Tuning a minibinder against the BRCT domain of replication factor C subunit 1

Target, the BRCT domain of mouse replication factor C subunit 1: GAENCLEGLTFVITGVLESIERDEAKSLIERYGGKVTGNVSKKTNYLVMGRDSGQSKSDKAAALGTKILDEDGLLDLIRTMPGKRSKYEMA

Starting design, an 88-residue minibinder: SYAGLSPVAQRYMREIDGVLRDLRKMRMALFRRGEPAEPMLAVVTDHIAVLKGVRARLRRTGRMAPADDRTLRRIARMTVVLKRKVFP

Co-folded model of the target and the binder:
């Protein structure tokens, strides 16, 4: 994954992931420039859902149109996302 | 859940899920190593995608097709070999 490829993106993690702990997934997202928060809001870009996730976060994601990923999808996003080349390319 | 599947299909599901668990652990380890590990990361990622397909067909139909059984056996054997390379 490219350096800072998740910059500007906000994530919420829920449930039990397949191969990594929640704290490890949080560290990974932050390493690539992403932000992790505890609650789904209109600023949340992705809900990362594992098994046995609570319904309240998934319901809020559905109500707000928040995109949902599993662990496979999160790693795929980081692996395939182009790096942030400069901030003016984002404007 | 394996609800609604025959005992034979449930055994296949458990094997598939075990191999997927190993592949996902290998993927994370390779992912952390960065660019030098990218060729092997691509192989492991492909095996995960293939087995998810096998799993989905088994879940949907309740039956393990002969081609899918051969695929599972091949990937399971490869996973043992790859595990030694990733976790020596």
């Amino acid at each position: 994954g490219a350096e800072n490829c998740l910059e500007g993106l906000t994530f919420v993690i829920t449930g039990v992931l397949e191969s990594i702990e929640r704290d490890e997934a949080k560290s990974l997202i932050e390493r690539y420039g992403g932000k992790v928060t505890g609650n789904v809001s209109k600023k949340t870009n992705y809900l990362v859902m594992g098994r046995d996730s609570g319904q309240s976060k998934s319901d809020k994601a559905a109500a707000l149109g928040t995109k949902i990923l599993d662990e496979d999808g999160l790693l795929d996003l980081i692996r395939t996302m182009p790096g942030k080349r400069s901030k003016y390319e984002m404007a | 859940s394996y609800a609604g599947l025959s005992p034979v299909a449930q055994r296949y599901m458990r094997e598939i899920d075990g191999v997927l668990r190993d592949l996902r652990k290998m993927r994370m380890a390779l992912f952390r190593r960065g660019e030098p590990a990218e060729p092997m990361l691509a192989v492991v990622t492909d095996h995960i995608a293939v087995l998810k397909g096998v799993r989905a067909r088994l879940r949907r139909t309740g039956r393990m097709a002969p081609a899918d059984d051969r695929t599972l056996r091949r990937i399971a054997r490869m996973t043992v070999v790859l595990k030694r390379k990733v976790f020596p």

The target site is mostly helical. It combines a hydrophobic patch (I20, L28, Y32, L75, I78) with acidic residues (E18, E24, D70, E71, D72, D76) and the basic R31 and R79. At the start, the binder's first helix lays M28 and F31 on the patch, while its R24 and R27 form salt bridges with the acids. From the second helix, E38 and L41 meet target R79, and K52 pairs with target D70 and D72. Every structure and effect here comes from a model that predicts and rates the interface, not from measurement.

1. What does R32V do in the binder's first helix? Result: predicted affinity stays about the same. Binder R32 only grazes target I20, E24 and R31, and valine makes no lasting contact, so the arginine seems to contribute little here. The starting design remains the current lead.

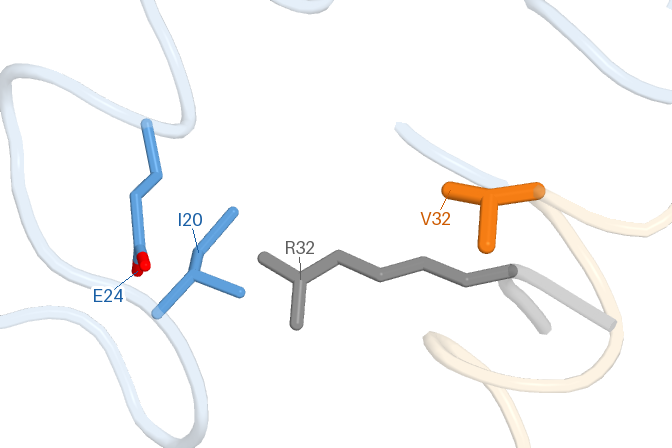
R32V near target I20 and E24, with the old side chain gray, the new one orange and target residues blue. Here and below, any dashes link polar atoms that lie close in one sampled model; the text counts only contacts that most of the models share.

2. How does K25H/F31W/I48Y fare? Result: computed binding goes down sharply. In the current lead, F31 rests against target Y32, L75 and I78, while K25 and I48 lightly touch target S19 and D72, respectively. The mutant cannot be placed reliably on the target. Larger rings may crowd the interface, but this mutant alone cannot show which change is responsible.

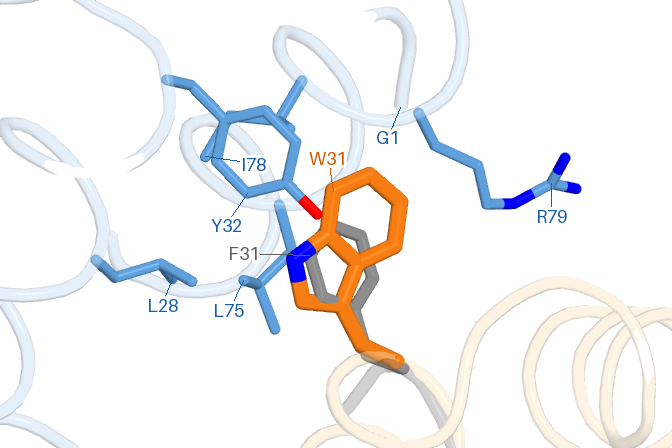
F31W laid onto the earlier design's pose, among target residues including Y32, L75 and I78.

3. What about I48Y alone? Result: it is a far poorer predicted binder, with no dependable pose. Binder I48 sits in the second helix, just brushing target D72, and a bulky tyrosine may disturb the salt bridges around that aspartate. This change could account for the previous loss by itself, leaving the effects of K25H and F31W unknown.

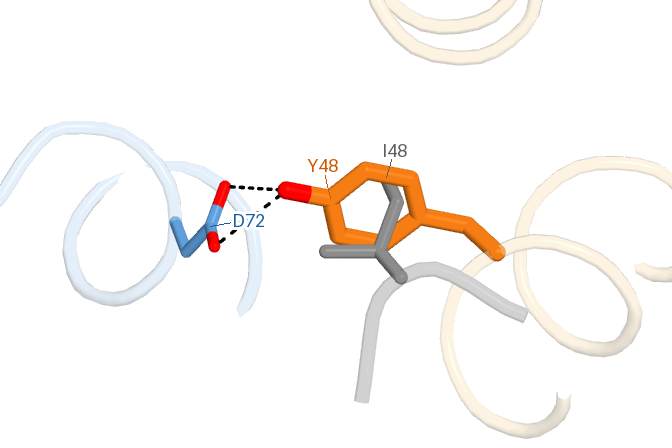
I48Y beside target D72.

4. What follows from R27Y/R32T? Result: predicted affinity falls steeply. Binder R27 pairs with target E71 and D72 and lies against L75, whereas the mutant has no clear placement. Since position 32 accepts the similarly shaped valine, suspicion falls on Y27, whose rigid ring may fit poorly where a flexible chain lay.

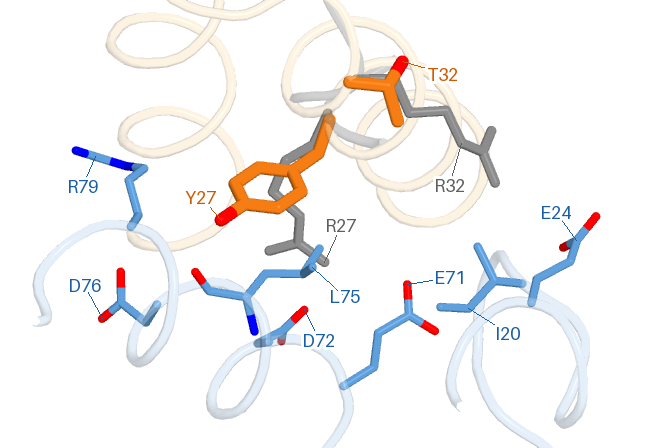
R27Y/R32T laid onto the earlier design's pose, with target residues including E24, E71, D72 and L75.

5. How does the binder respond to E38Q/M78E? Result: the pair is predicted to boost binding, and the mutant becomes the current lead. Binder E38 forms a salt bridge with target R79, which Q38 hardly reaches. Position 78, in the binder's third helix, has no stable target contact before or after. The contacts do not explain the gain, and neither change can be credited alone.

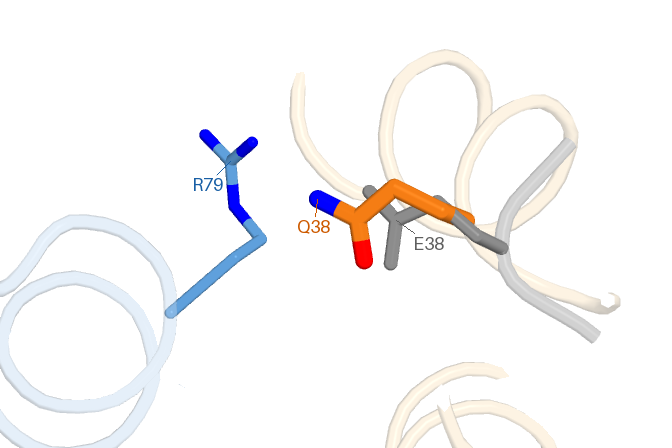
E38Q beside target R79.

6. What happens with K52H in the second helix? Result: the mutant is expected to be a much weaker binder, and its pose is uncertain. Binder K52 bridges to target D70 and D72. Histidine is shorter and mostly uncharged at neutral pH, so it probably lacks both the reach and the charge to serve these acids.

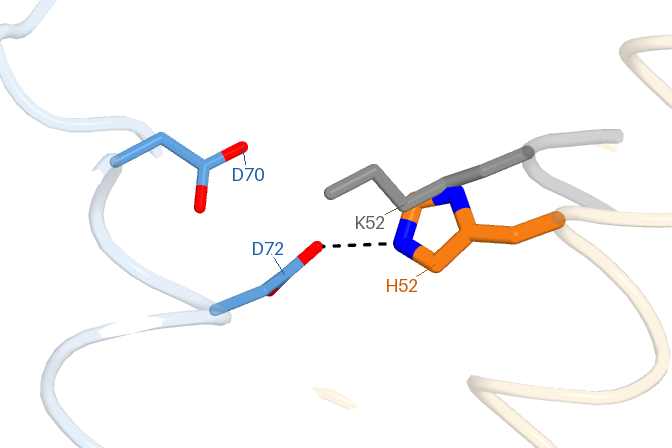
K52H with target D70 and D72.

7. Where does F31L take the design? Result: computed binding goes down. In the current lead, F31 presses against target I78 and R79. Leucine meets target L28 and I78, and the binder shifts its position. Both side chains are hydrophobic, which suggests that the size and flat shape of the ring also matter.

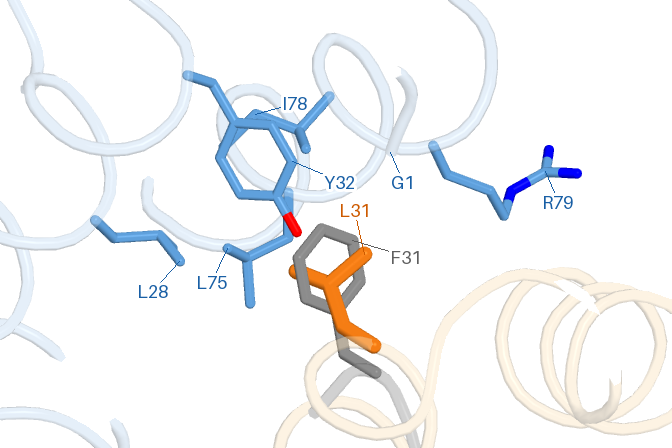
F31L among target residues including L28, I78 and R79.

8. What is the effect of T45A in the second helix? Result: predicted affinity rises, making this mutant the current lead. Threonine and alanine both make only glancing contact with target D76 and R79, so the contacts offer no clear reason. Alanine favors a helix more than threonine does, and its smaller size may ease the approach to the target.

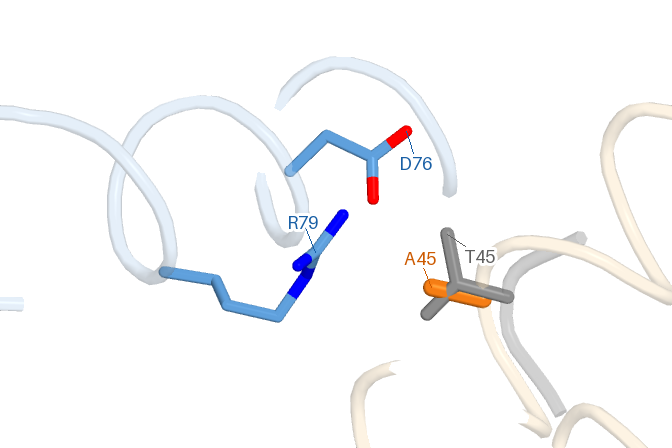
T45A near target D76 and R79.

9. How does A49R/K52S/R59E compare? Result: it is predicted to diminish binding. Binder S52 loses the lysine's salt bridges to target D70 and D72. The new R49 pairs with target D76 but also comes close to the like charge of target R79, while position 59 stays off the interface. The added bridge apparently does not repay what is lost, though the changes are not tested separately.

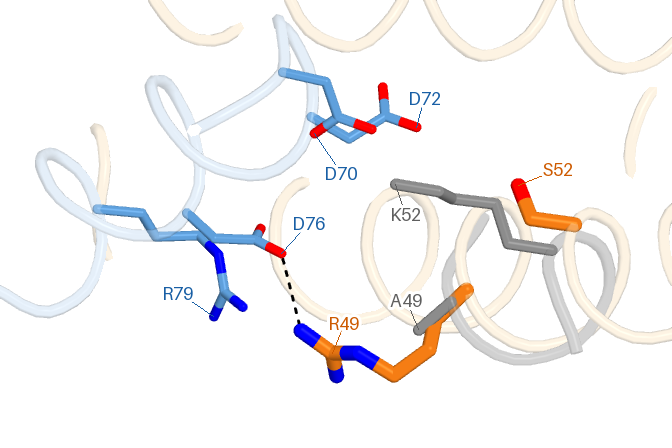
K52S and A49R with target D70, D72, D76 and R79.

10. What comes of R27M/E35G/V50Q? Result: computed binding goes up, and the mutant takes over as the current lead. Binder M27 gives up the salt bridges to target E71 and D72 but stays against L75, a natural partner for a flexible, nonpolar chain. Positions 35, in a loop, and 50, in the second helix, make no lasting target contact either way. Elsewhere, binder R21 now leans on target S19, binder R24 hydrogen-bonds to that serine, and binder D17 nears the like-charged target E18. The first helix may settle better overall, but no single change is isolated.

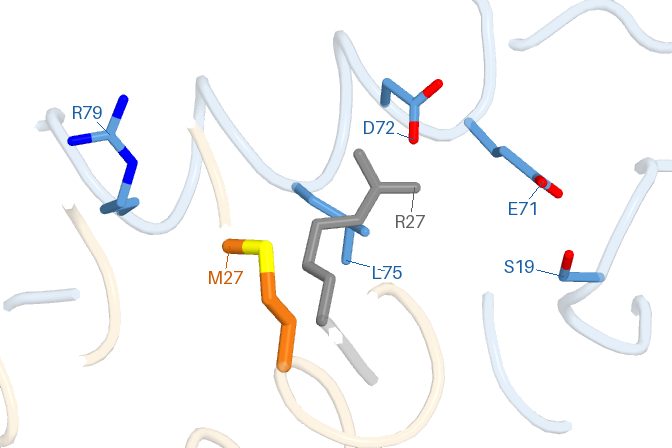
R27M with target S19, E71, D72, L75 and R79.

11. What does R32Y/G34S/K52I bring? Result: predicted affinity falls a long way. Binder Y32 keeps a backbone hydrogen bond to target R31 and adds packing and hydrogen bonds around target S27 and L28. In the loop, S34 loses the glycine's faint contact with target R31 and Y32. Binder I52 still touches target D72 but cannot form salt bridges, and binder R24 fits less closely against target E18 and E71. Losing the charge at position 52 is the likeliest cause, in line with the other mutants there.

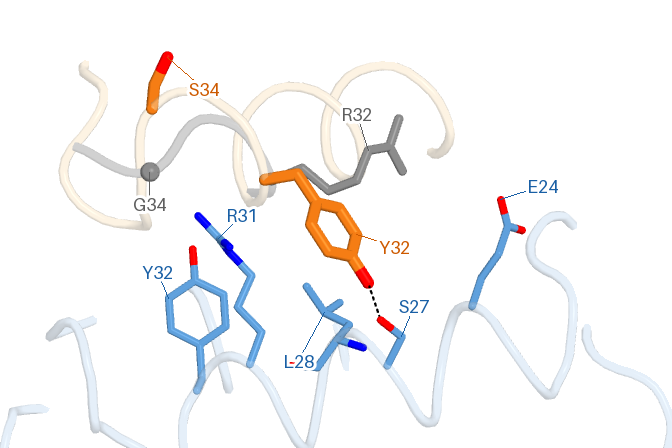
R32Y and G34S with target E24, S27, L28, R31 and Y32.

12. How does L20I/R21L/I48N turn out? Result: it is a much poorer predicted binder, with no trustworthy placement. In the current lead, R21 lies against target S19, L20 skims it, and I48 now sits firmly against target D72. Leucine removes a positive charge near an acidic surface, and asparagine is more polar and less suited to a helix than isoleucine. Any of the changes could contribute.

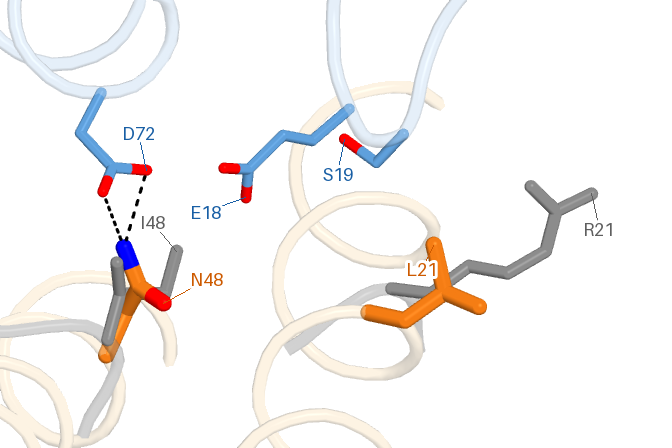
R21L and I48N with target E18, S19 and D72.

13. What about A37G/T71L? Result: computed binding is essentially unchanged, and the current lead stays. Binder positions 37, in a loop, and 71, in the third helix, hold no steady contact with the target before or after, which fits the neutral outcome.

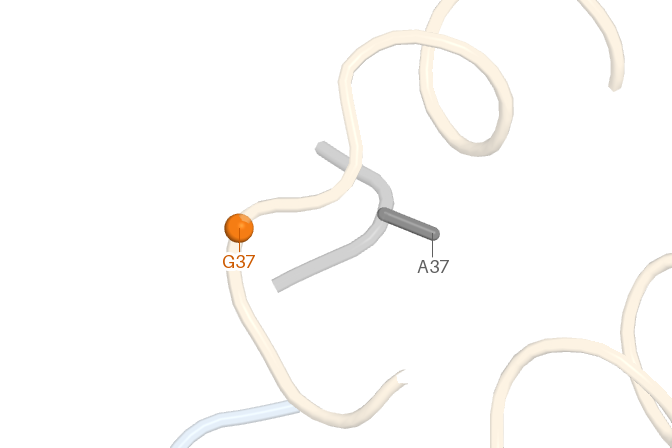
A37G, with the old binder laid onto the new pose and no target residue near enough to draw.

14. What happens with R24V/R32L? Result: the mutant is expected to be a weaker binder. Binder R24 forms salt bridges with target E18, E71 and D72, hydrogen-bonds to S19 and lies along L75. Valine offers only packing against E71 and D72. Binder L32 loses the backbone hydrogen bond to target R31, and binder R21 and K25 let go of target S19. New contacts from binder R21 and M27 to the acids do not appear to compensate. Since position 32 tolerated valine earlier, R24V is the more probable cause.

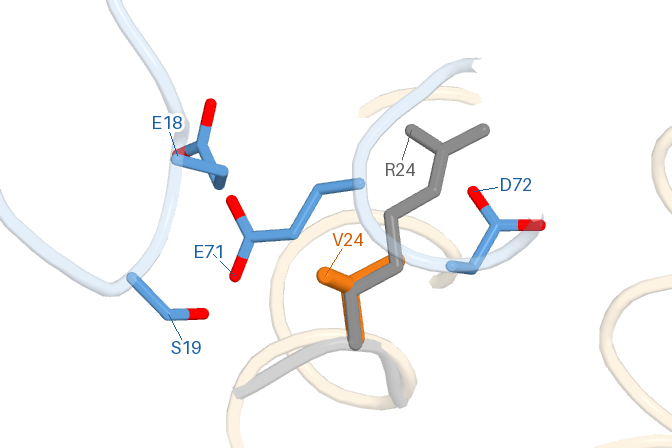
R24V with target E18, S19, E71 and D72, the old binder laid onto the new pose.

15. And what does R24Y do? Result: it is predicted to diminish binding greatly, leaving no reliable pose. Tyrosine cannot replace the arginine's salt bridges to target E18, E71 and D72. Valine lacks that charge too, so the larger loss here may reflect the added difficulty of fitting a ring among the acids.

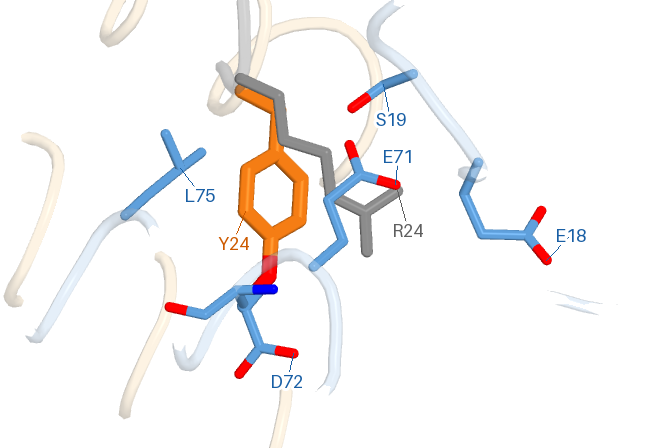
R24Y with target E18, S19, E71, D72 and L75.

16. How does F31Q/R33D fare? Result: predicted affinity falls. In the current lead, F31 nestles among target L28, Y32, L75, I78 and R79. Glutamine stays against I78 and R79 and hydrogen-bonds to the target backbone at L75 and R79, but covers less of the patch, even though binder M28 now reaches L75. Position 33 only brushes target R31 with either side chain, so the missing ring is the more plausible explanation.

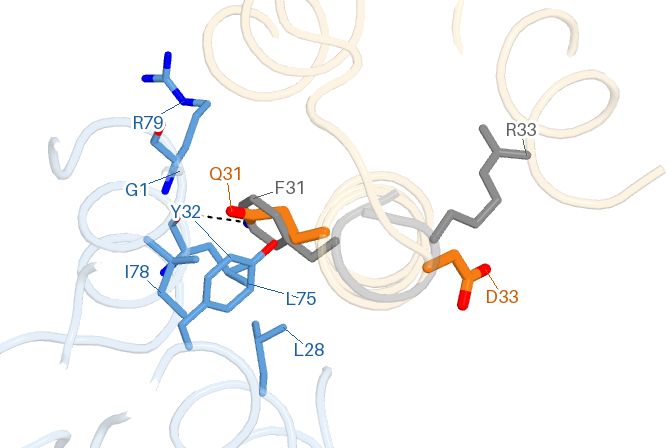
F31Q/R33D with target residues including L28, Y32, L75, I78 and R79.

The best design is mutant 10, which carries R27M/E35G/E38Q/T45A/V50Q/M78E. It has a confidently modelled interface and is a far better predicted binder than the start.

Final sequence: SYAGLSPVAQRYMREIDGVLRDLRKMMMALFRRGGPAQPMLAVVADHIAQLKGVRARLRRTGRMAPADDRTLRRIARETVVLKRKVFP

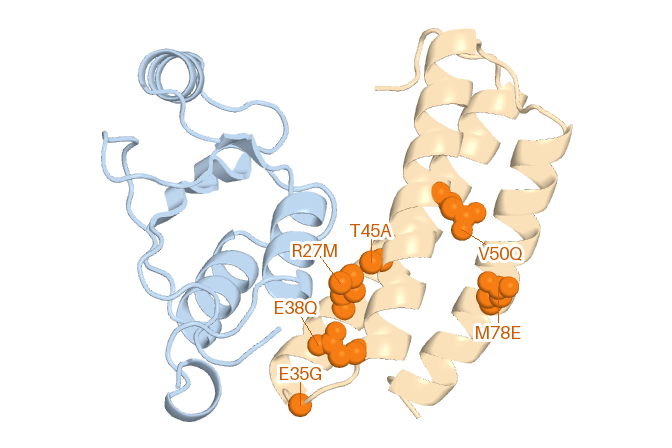
The final complex, with the target pale blue, the binder pale orange and side chains that differ from the start as orange spheres.

What does this target want from a binder? The predictions favor long, positively charged side chains facing its acids: binder R24 for target E18, E71 and D72, and binder K52 for target D70 and D72. Over the hydrophobic patch they prefer phenylalanine at binder position 31 to leucine or glutamine, and beside target D72 they prefer isoleucine at position 48 to tyrosine. In the final model, binder M28 also covers the patch, L41 rests on target R79, and K25 and R55 pair with target E24 and E18, respectively, though none of these is tested alone.

The predictions also favor a small alanine at binder position 45. M27 and Q38 arrive alongside other changes, so their own value is uncertain, but they suggest that not every salt bridge needs keeping. The changes to avoid are those that remove the charge at 24 or 52, take the ring from 31, or put a bulky ring at 24, 48 or, probably, 27. Extra contacts at position 32 are not predicted to rescue a design that gives up K52.